Shaping a minibinder against a DUF6922 domain

A phenylalanine on one helix of the target, a DUF6922 domain-containing protein from Bacteria candidate phyla, offers its ring to a 73-residue minibinder. Every structure and binding effect here is computed, and none is measured.

Target: MKNVEAEQKIKQKIPHFLQPFLWSVNIDGLDVNEDKVYIINQILAFGDMKALAWIFKTYSLHELRDVFSRHGMRIYREAGFYFVKDILLGIREVFDPTKYVSTKF

Starting binder: QLEISILQLFELMEESGDSSATEIFERFRDSYESQKPYTEDSLEEKEKFKEKIIEFLEEENPDLVEEFLKKNQ

Backbone model:
């Protein structure tokens, strides 16, 4: 079994400055590849510019779009959902916002 | 492929020592999120952000200007 992503995750540790945005777990227990859905959604939804730059450097744009489109979590504020979809990811397709936008205040 | 995202441009701008790009991005994001995306004010801030990035690209990486404009229609 050949796993290029596993080799990359050994070289690309999750930096400690991301911990505030990944508050549900200690980042030392996260795996860049196995936990990418959680990491990507949390940073897209709550990250600052430095955190966002890190995931765009760490994951390909195709991978970011795929996670957002197929594995989006219901954690976004409404305006943040549109900013992520339209501006950061450049997705022109219409998405159902109710699958992404949290009803929690 | 020479496609580049807005966020990949942040790395180039910060590496060049231009911290104004970070401030402009955060102001654009705040404006966009605080107003409806297509209000006149939101579009004005988006255009200011695009102008700053285009100016940066023309000096540092002019080949990327067309790709940036295409991505940020």
């Amino acid at each position: 079994m050949k796993n290029v992503e596993a080799e990359q995750k050994i070289k690309q540790k999750i930096p400690h400055f991301l911990q505030p945005f990944l508050w549900s777990v200690n980042i030392d227990g996260l795996d860049v590849n196995e936990d990418k859905v959680y990491i990507i959604n949390q940073i897209l939804a709550f990250g600052d510019m430095k955190a966002l730059a890190w995931i765009f450097k760490t994951y390909s744009l195709h991978e970011l779009r795929d996670v957002f489109s197929r594995h989006g979590m219901r954690i976004y504020r409404e305006a943040g959902f549109y900013f992520v979809k339209d501006i950061l990811l450049g997705i022109r397709e219409v998405f159902d916002p109710t699958k992404y936008v949290s009803t929690k205040f | 492929q020479l496609e580049i995202s807005i966020l990949q441009l942040f790395e180039l701008m910060e590496e060049s020592g231009d911290s104004s790009a970070t401030e402009i991005f955060e102001r654009f994001r705040d404006s966009y999120e605080s107003q409806k995306p297509y209000t006149e004010d939101s579009l004005e801030e988006k255009e200011k952000f695009k102008e700053k990035i285009i100016e940066f690209l023309e000096e540092e990486n002019p080949d990327l200007v067309e790709e940036f404009l295409k991505k940020n229609q």

Each round alters the parent, the best design so far. Swapped residues are always the binder's, and those they touch are the target's.

The first round, Y32H, replaces a helix 2 tyrosine lying against the target's Phe83 and Ile87. Does it qualify as an improvement? It doesn't; predicted binding goes down. The variant has no reliable placement, perhaps because the smaller, more polar ring covers this greasy patch poorly.

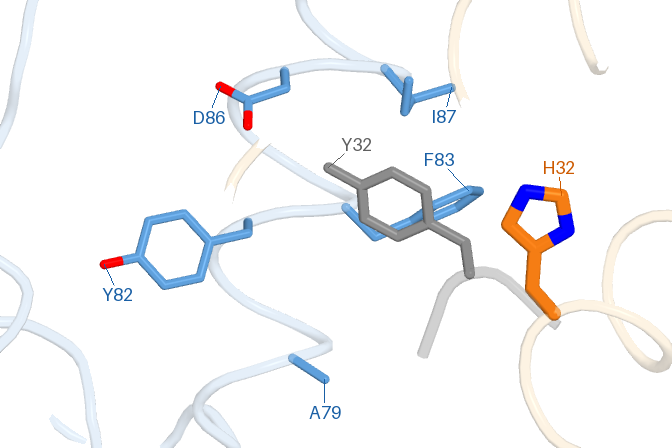
Y32H near the target's Phe83 and Ile87, with the old side chain gray, the new one orange and target residues blue. In every panel, a dashed line is a polar contact in that particular model; a bond that most other predictions lack is treated as absent in the text.

Arg29, on helix 2, hydrogen-bonds to the Gly47 backbone and leans on Phe83. What does R29T do to binding? It is predicted to impair it. The docking becomes uncertain, and threonine is probably too short to reach either partner.

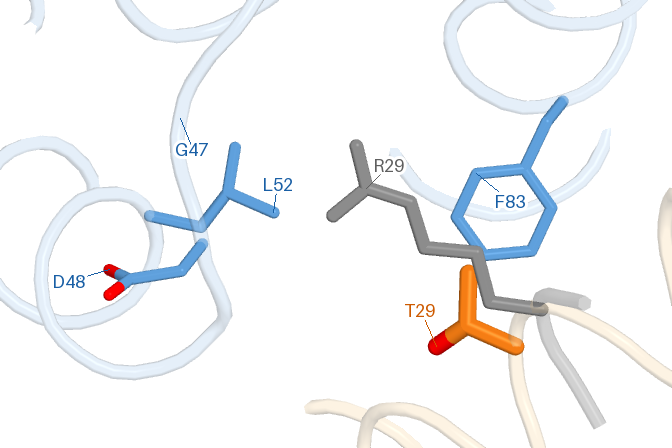
R29T near the target's Gly47 and Phe83.

Glu33, a turn further along, rests against Ala79. After E33V, does the binder attach better? No, it is expected to attach less well, with no settled position. The contacts don't explain this, though valine is a poor helix former.

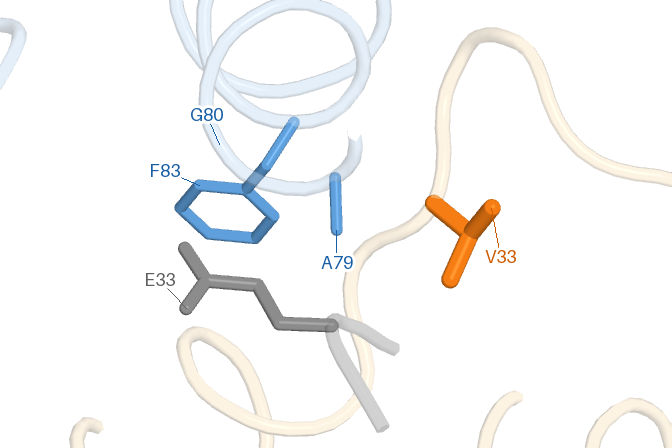
E33V near the target's Ala79 and Phe83.

R29Y puts a ring where arginine meets Gly47 and Phe83. Is it worth pursuing? No, it binds worse in the prediction. No dependable complex emerges, suggesting that a ring cannot stand in for a flexible hydrogen-bond donor.

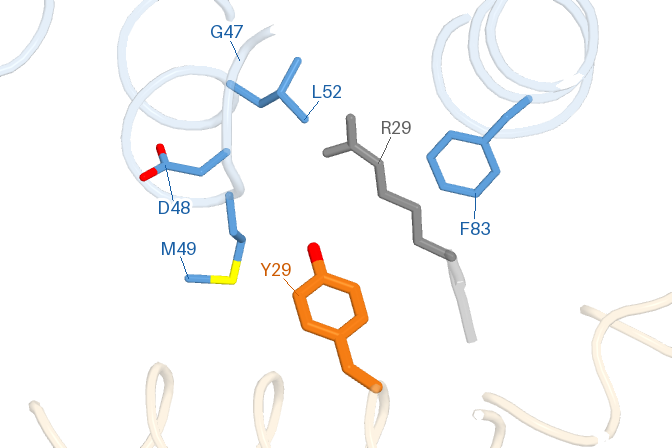
R29Y near the target's Gly47 and Phe83.

In helix 1, Ile6 grazes Ile87, Leu7 touches Leu52 and Phe56, and Glu11 forms a salt bridge with Lys57. Does I6V+L7T+E11R hurt? Yes, it hurts predicted binding and leaves the arrangement in doubt. Lost hydrophobic bulk or a positive charge facing Lys57 could be responsible.

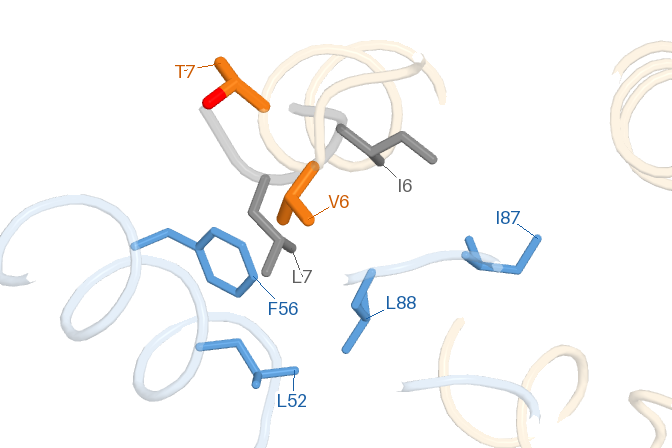
L7T and I6V near the target's Leu52, Phe56 and Ile87.

Phe10, also in helix 1, sits against Met49. Does F10E earn a place? It doesn't; computed binding falls. The binder finds no clear seat, plausibly because a charge is costly to bury against methionine.

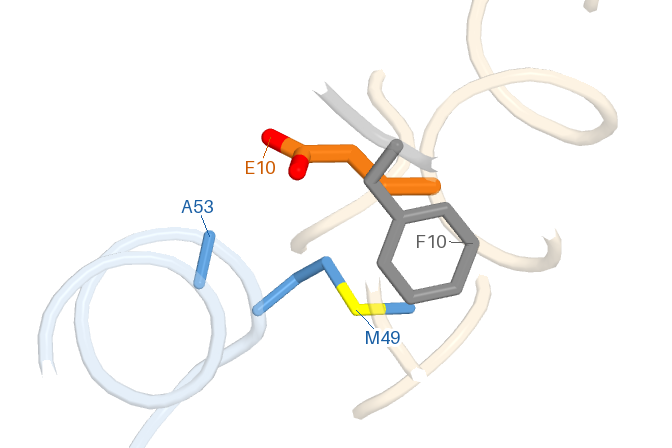
F10E near the target's Met49 and Ala53.

S5Y+R29V changes a loop serine with no lasting contact and the arginine that reaches Gly47 and Phe83. Its effect on binding? A predicted loss, with the placement unresolved. Valine's side chain cannot hydrogen-bond, though the new tyrosine may share the blame.

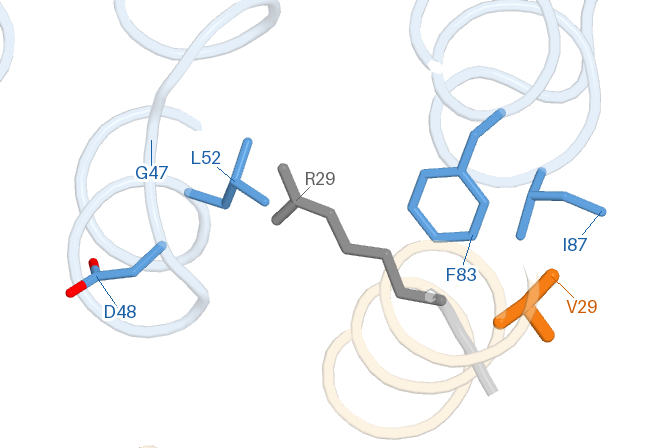
R29V near the target's Gly47 and Phe83.

R29W offers Gly47 and Phe83 a tryptophan in place of arginine. Does the binder hold on better? No, its modelled hold is weaker and its position uncertain. With small and large replacements faring alike, arginine's particular reach and charge seem to matter.

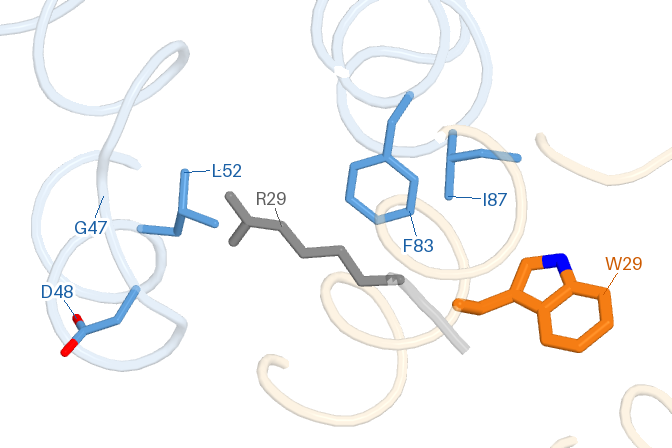
R29W near the target's Gly47 and Phe83.

L7G+R29T+Y32W alters the leucine beside Leu52 and Phe56, the arginine at Gly47 and the tyrosine over Phe83 and Ile87. Is this one worth following up? No, it is predicted to bind worse, without a trustworthy docking. R29T already loses alone, so tryptophan cannot be judged separately.

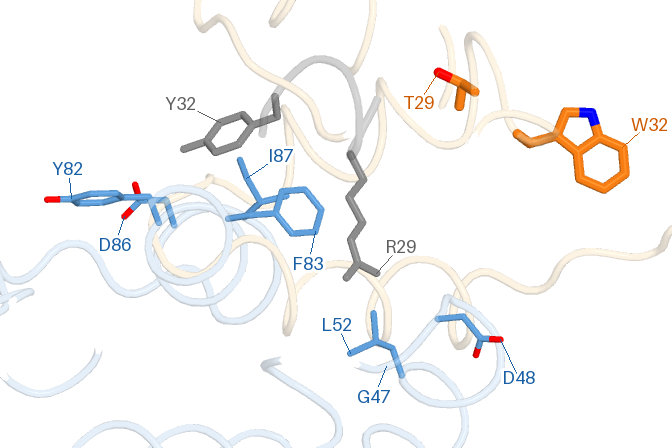
Y32W and R29T near the target's Gly47, Phe83 and Ile87.

S5W+Y32Q replaces the uninvolved loop serine and the tyrosine covering Phe83 and Ile87. Does it harm binding? Yes, by prediction it does, and the complex is poorly defined. Losing the ring is a likely cause, but the swaps are not separated.

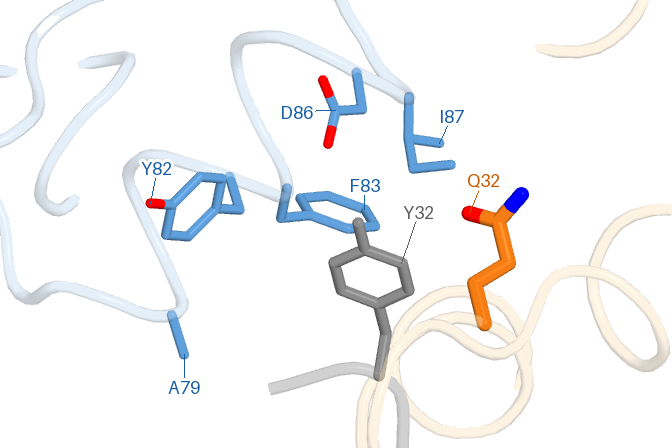
Y32Q near the target's Phe83 and Ile87.

Glu14 on helix 1 brushes Met49, Glu26 on helix 2 hydrogen-bonds to the Met49 backbone, and Lys46 on helix 3 just reaches Ile87. Does E14L+E26D+K46R make the cut? It does; predicted binding goes up, and this becomes the parent. Leu14 lies against Met49, Lys50 and Ala53, while Asp26 loses steady contact. Arg46 hydrogen-bonds to the Ile87 and Leu88 backbones and touches Ile87 and Gly90, despite the like charge of the target's Arg65 nearby. Arginine suits the exposed carbonyls at a helix end and leucine suits a greasy surface, so either may contribute.

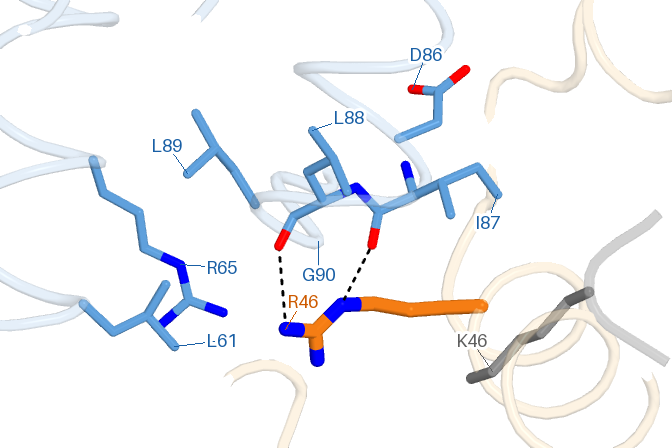
K46R near the target's Arg65, Ile87, Leu88 and Gly90.

Tyr32 now contacts Tyr82, Phe83 and Ile87 and hydrogen-bonds to Asp86. What about Y32I? It greatly impairs predicted binding. Isoleucine only skims Ile87, so hydrophobicity without the ring and hydroxyl appears insufficient.

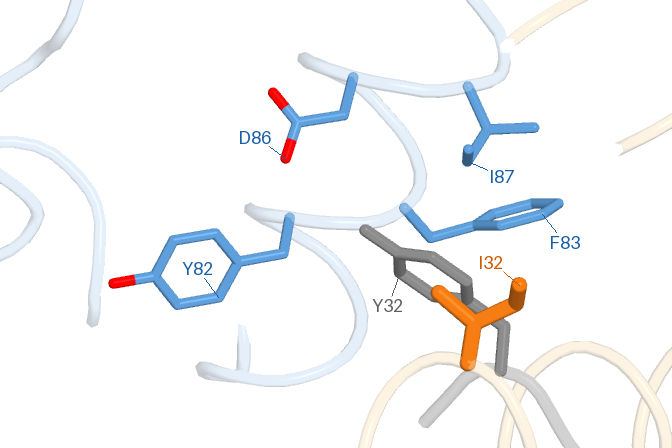
Y32I near the target's Tyr82, Phe83, Asp86 and Ile87.

Glu44, in helix 3, has no regular partner on the target. Does the binder attach better after E44A? Yes, it is predicted to, and the swap is kept. Ala44 makes no steady contact either, but the binder's Ile6 gains one with Leu88. The effect is presumably indirect, perhaps through a steadier helix.

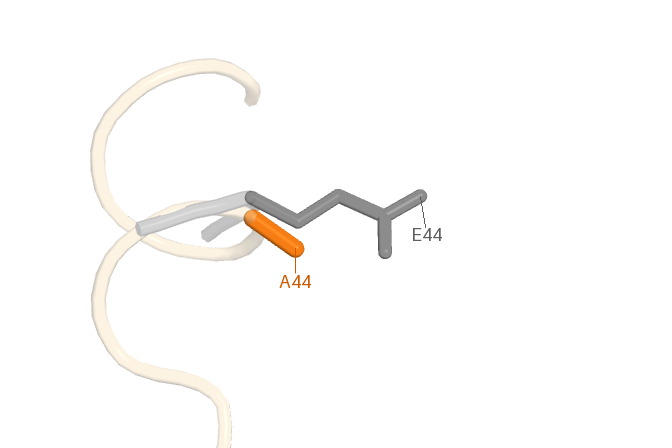
E44A, with no target residue close enough to draw.

Phe25 in helix 2 nestles among Met49, Leu52 and Phe83, while Tyr32 joins Phe83, Ile87 and Asp86. Is F25I+Y32F worth pursuing? No, its computed binding is far worse, with no credible placement. One swap removes a ring and the other the hydroxyl that can bond to Asp86; either could matter.

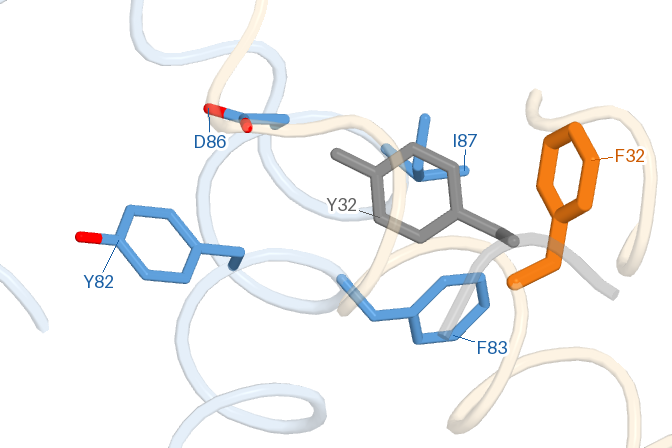
Y32F near the target's Phe83, Asp86 and Ile87.

Ser42 in helix 3 touches Asp86 and hydrogen-bonds to the Ile91 backbone, and Arg46 bonds to the Ile87 and Leu88 backbones. Does S42D+R46M hurt? Yes, it hurts predicted binding badly, and the docking becomes unreliable. Aspartate may repel Asp86, and methionine cannot supply arginine's hydrogen bonds.

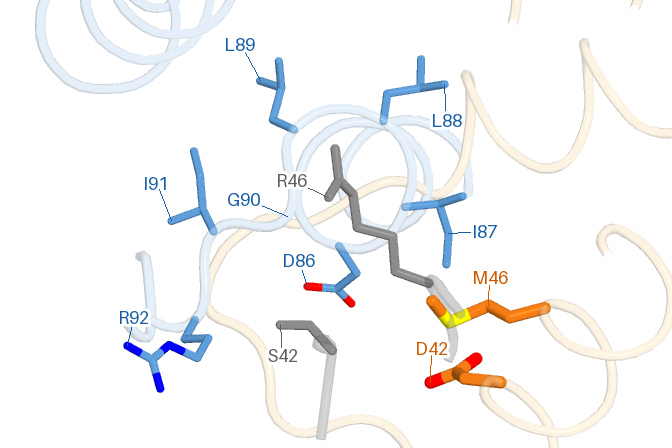
R46M and S42D near the target's Asp86, Ile87, Leu88 and Ile91.

K36G+S42P changes a loop lysine without steady contact and the serine that meets Asp86 and Ile91. Does it qualify? It does; modelled binding rises, making this the parent. Gly36 stays clear of the target, and Pro42 keeps the Asp86 contact without the Ile91 bond. The binder's Tyr32 settles against Asp86 and its Leu43 against Gly90, while its Ile6 leaves Leu88 and its Tyr38 leaves Ala79. Glycine may ease the turn, or proline may brace the start of helix 3.

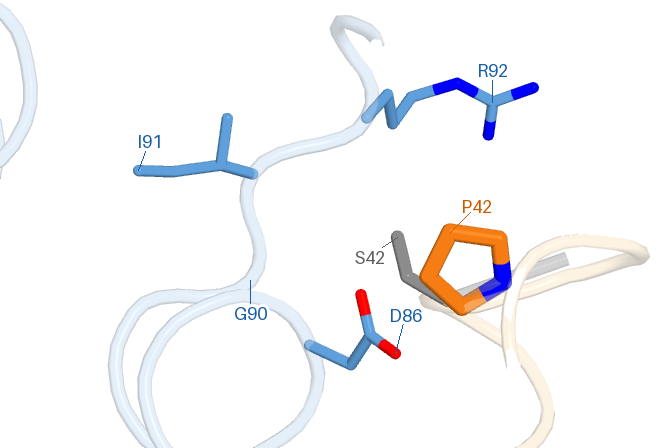
S42P near the target's Asp86, Gly90 and Ile91.

Phe28 in helix 2 touches Phe83 in the starting design but has no steady contact in this parent. How does F28W affect binding? It is predicted to impair it severely. Trp28 also lacks a steady partner, though the binder's Thr22 gains Met49. These contacts don't explain the loss; the larger ring may crowd the binder's own fold.

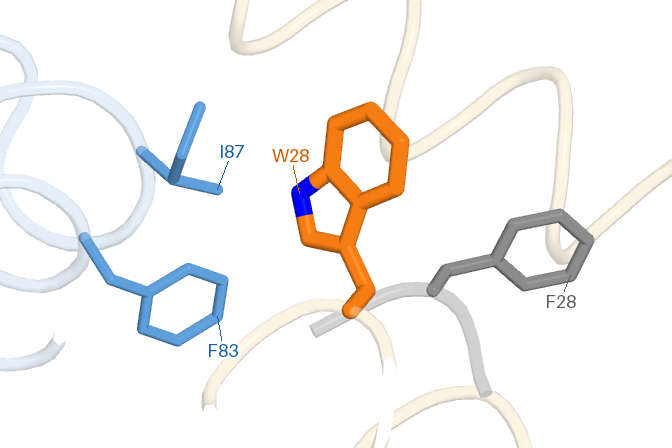
F28W near the target's Phe83 and Ile87.

The best design overall carries E14L+E26D+K36G+S42P+E44A+K46R. Its predicted binding is far better than the starting design's, and its interface is modelled with confidence.

Final binder: QLEISILQLFELMLESGDSSATEIFDRFRDSYESQGPYTEDPLAEREKFKEKIIEFLEEENPDLVEEFLKKNQ

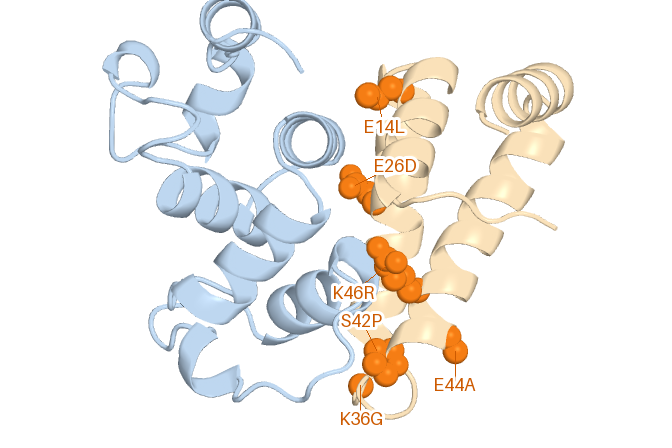
The final complex, target pale blue and binder pale orange, with side chains that differ from the start as orange spheres.

So what does this target want? The predictions favor broad hydrophobic cover. The binder's Ile6, Leu7, Phe10, Met13 and Leu14 together cover the target's patch around Met49 and Phe56, while its Phe25, Tyr32 and Phe49 gather around Phe83. Not all of these are tested individually.

They also favor well-placed hydrogen bonds from the binder: Arg29 to the Gly47 backbone, Tyr32 to Asp86, and Arg46 to the Ile87 and Leu88 backbones. At the rim, its Glu33 meets Ala79, Pro42 meets Asp86, and Leu43 meets Gly90 and Arg92. Away from the target, alanine is preferred to glutamate at 44.

On the same computed evidence, avoid replacing Arg29 or Tyr32, and avoid glutamate at 10, tryptophan at 28 and valine at 33. Shrinking Leu7 or Phe25, putting an acid at 42 and removing Arg46 also look risky, though each is tried only alongside other swaps.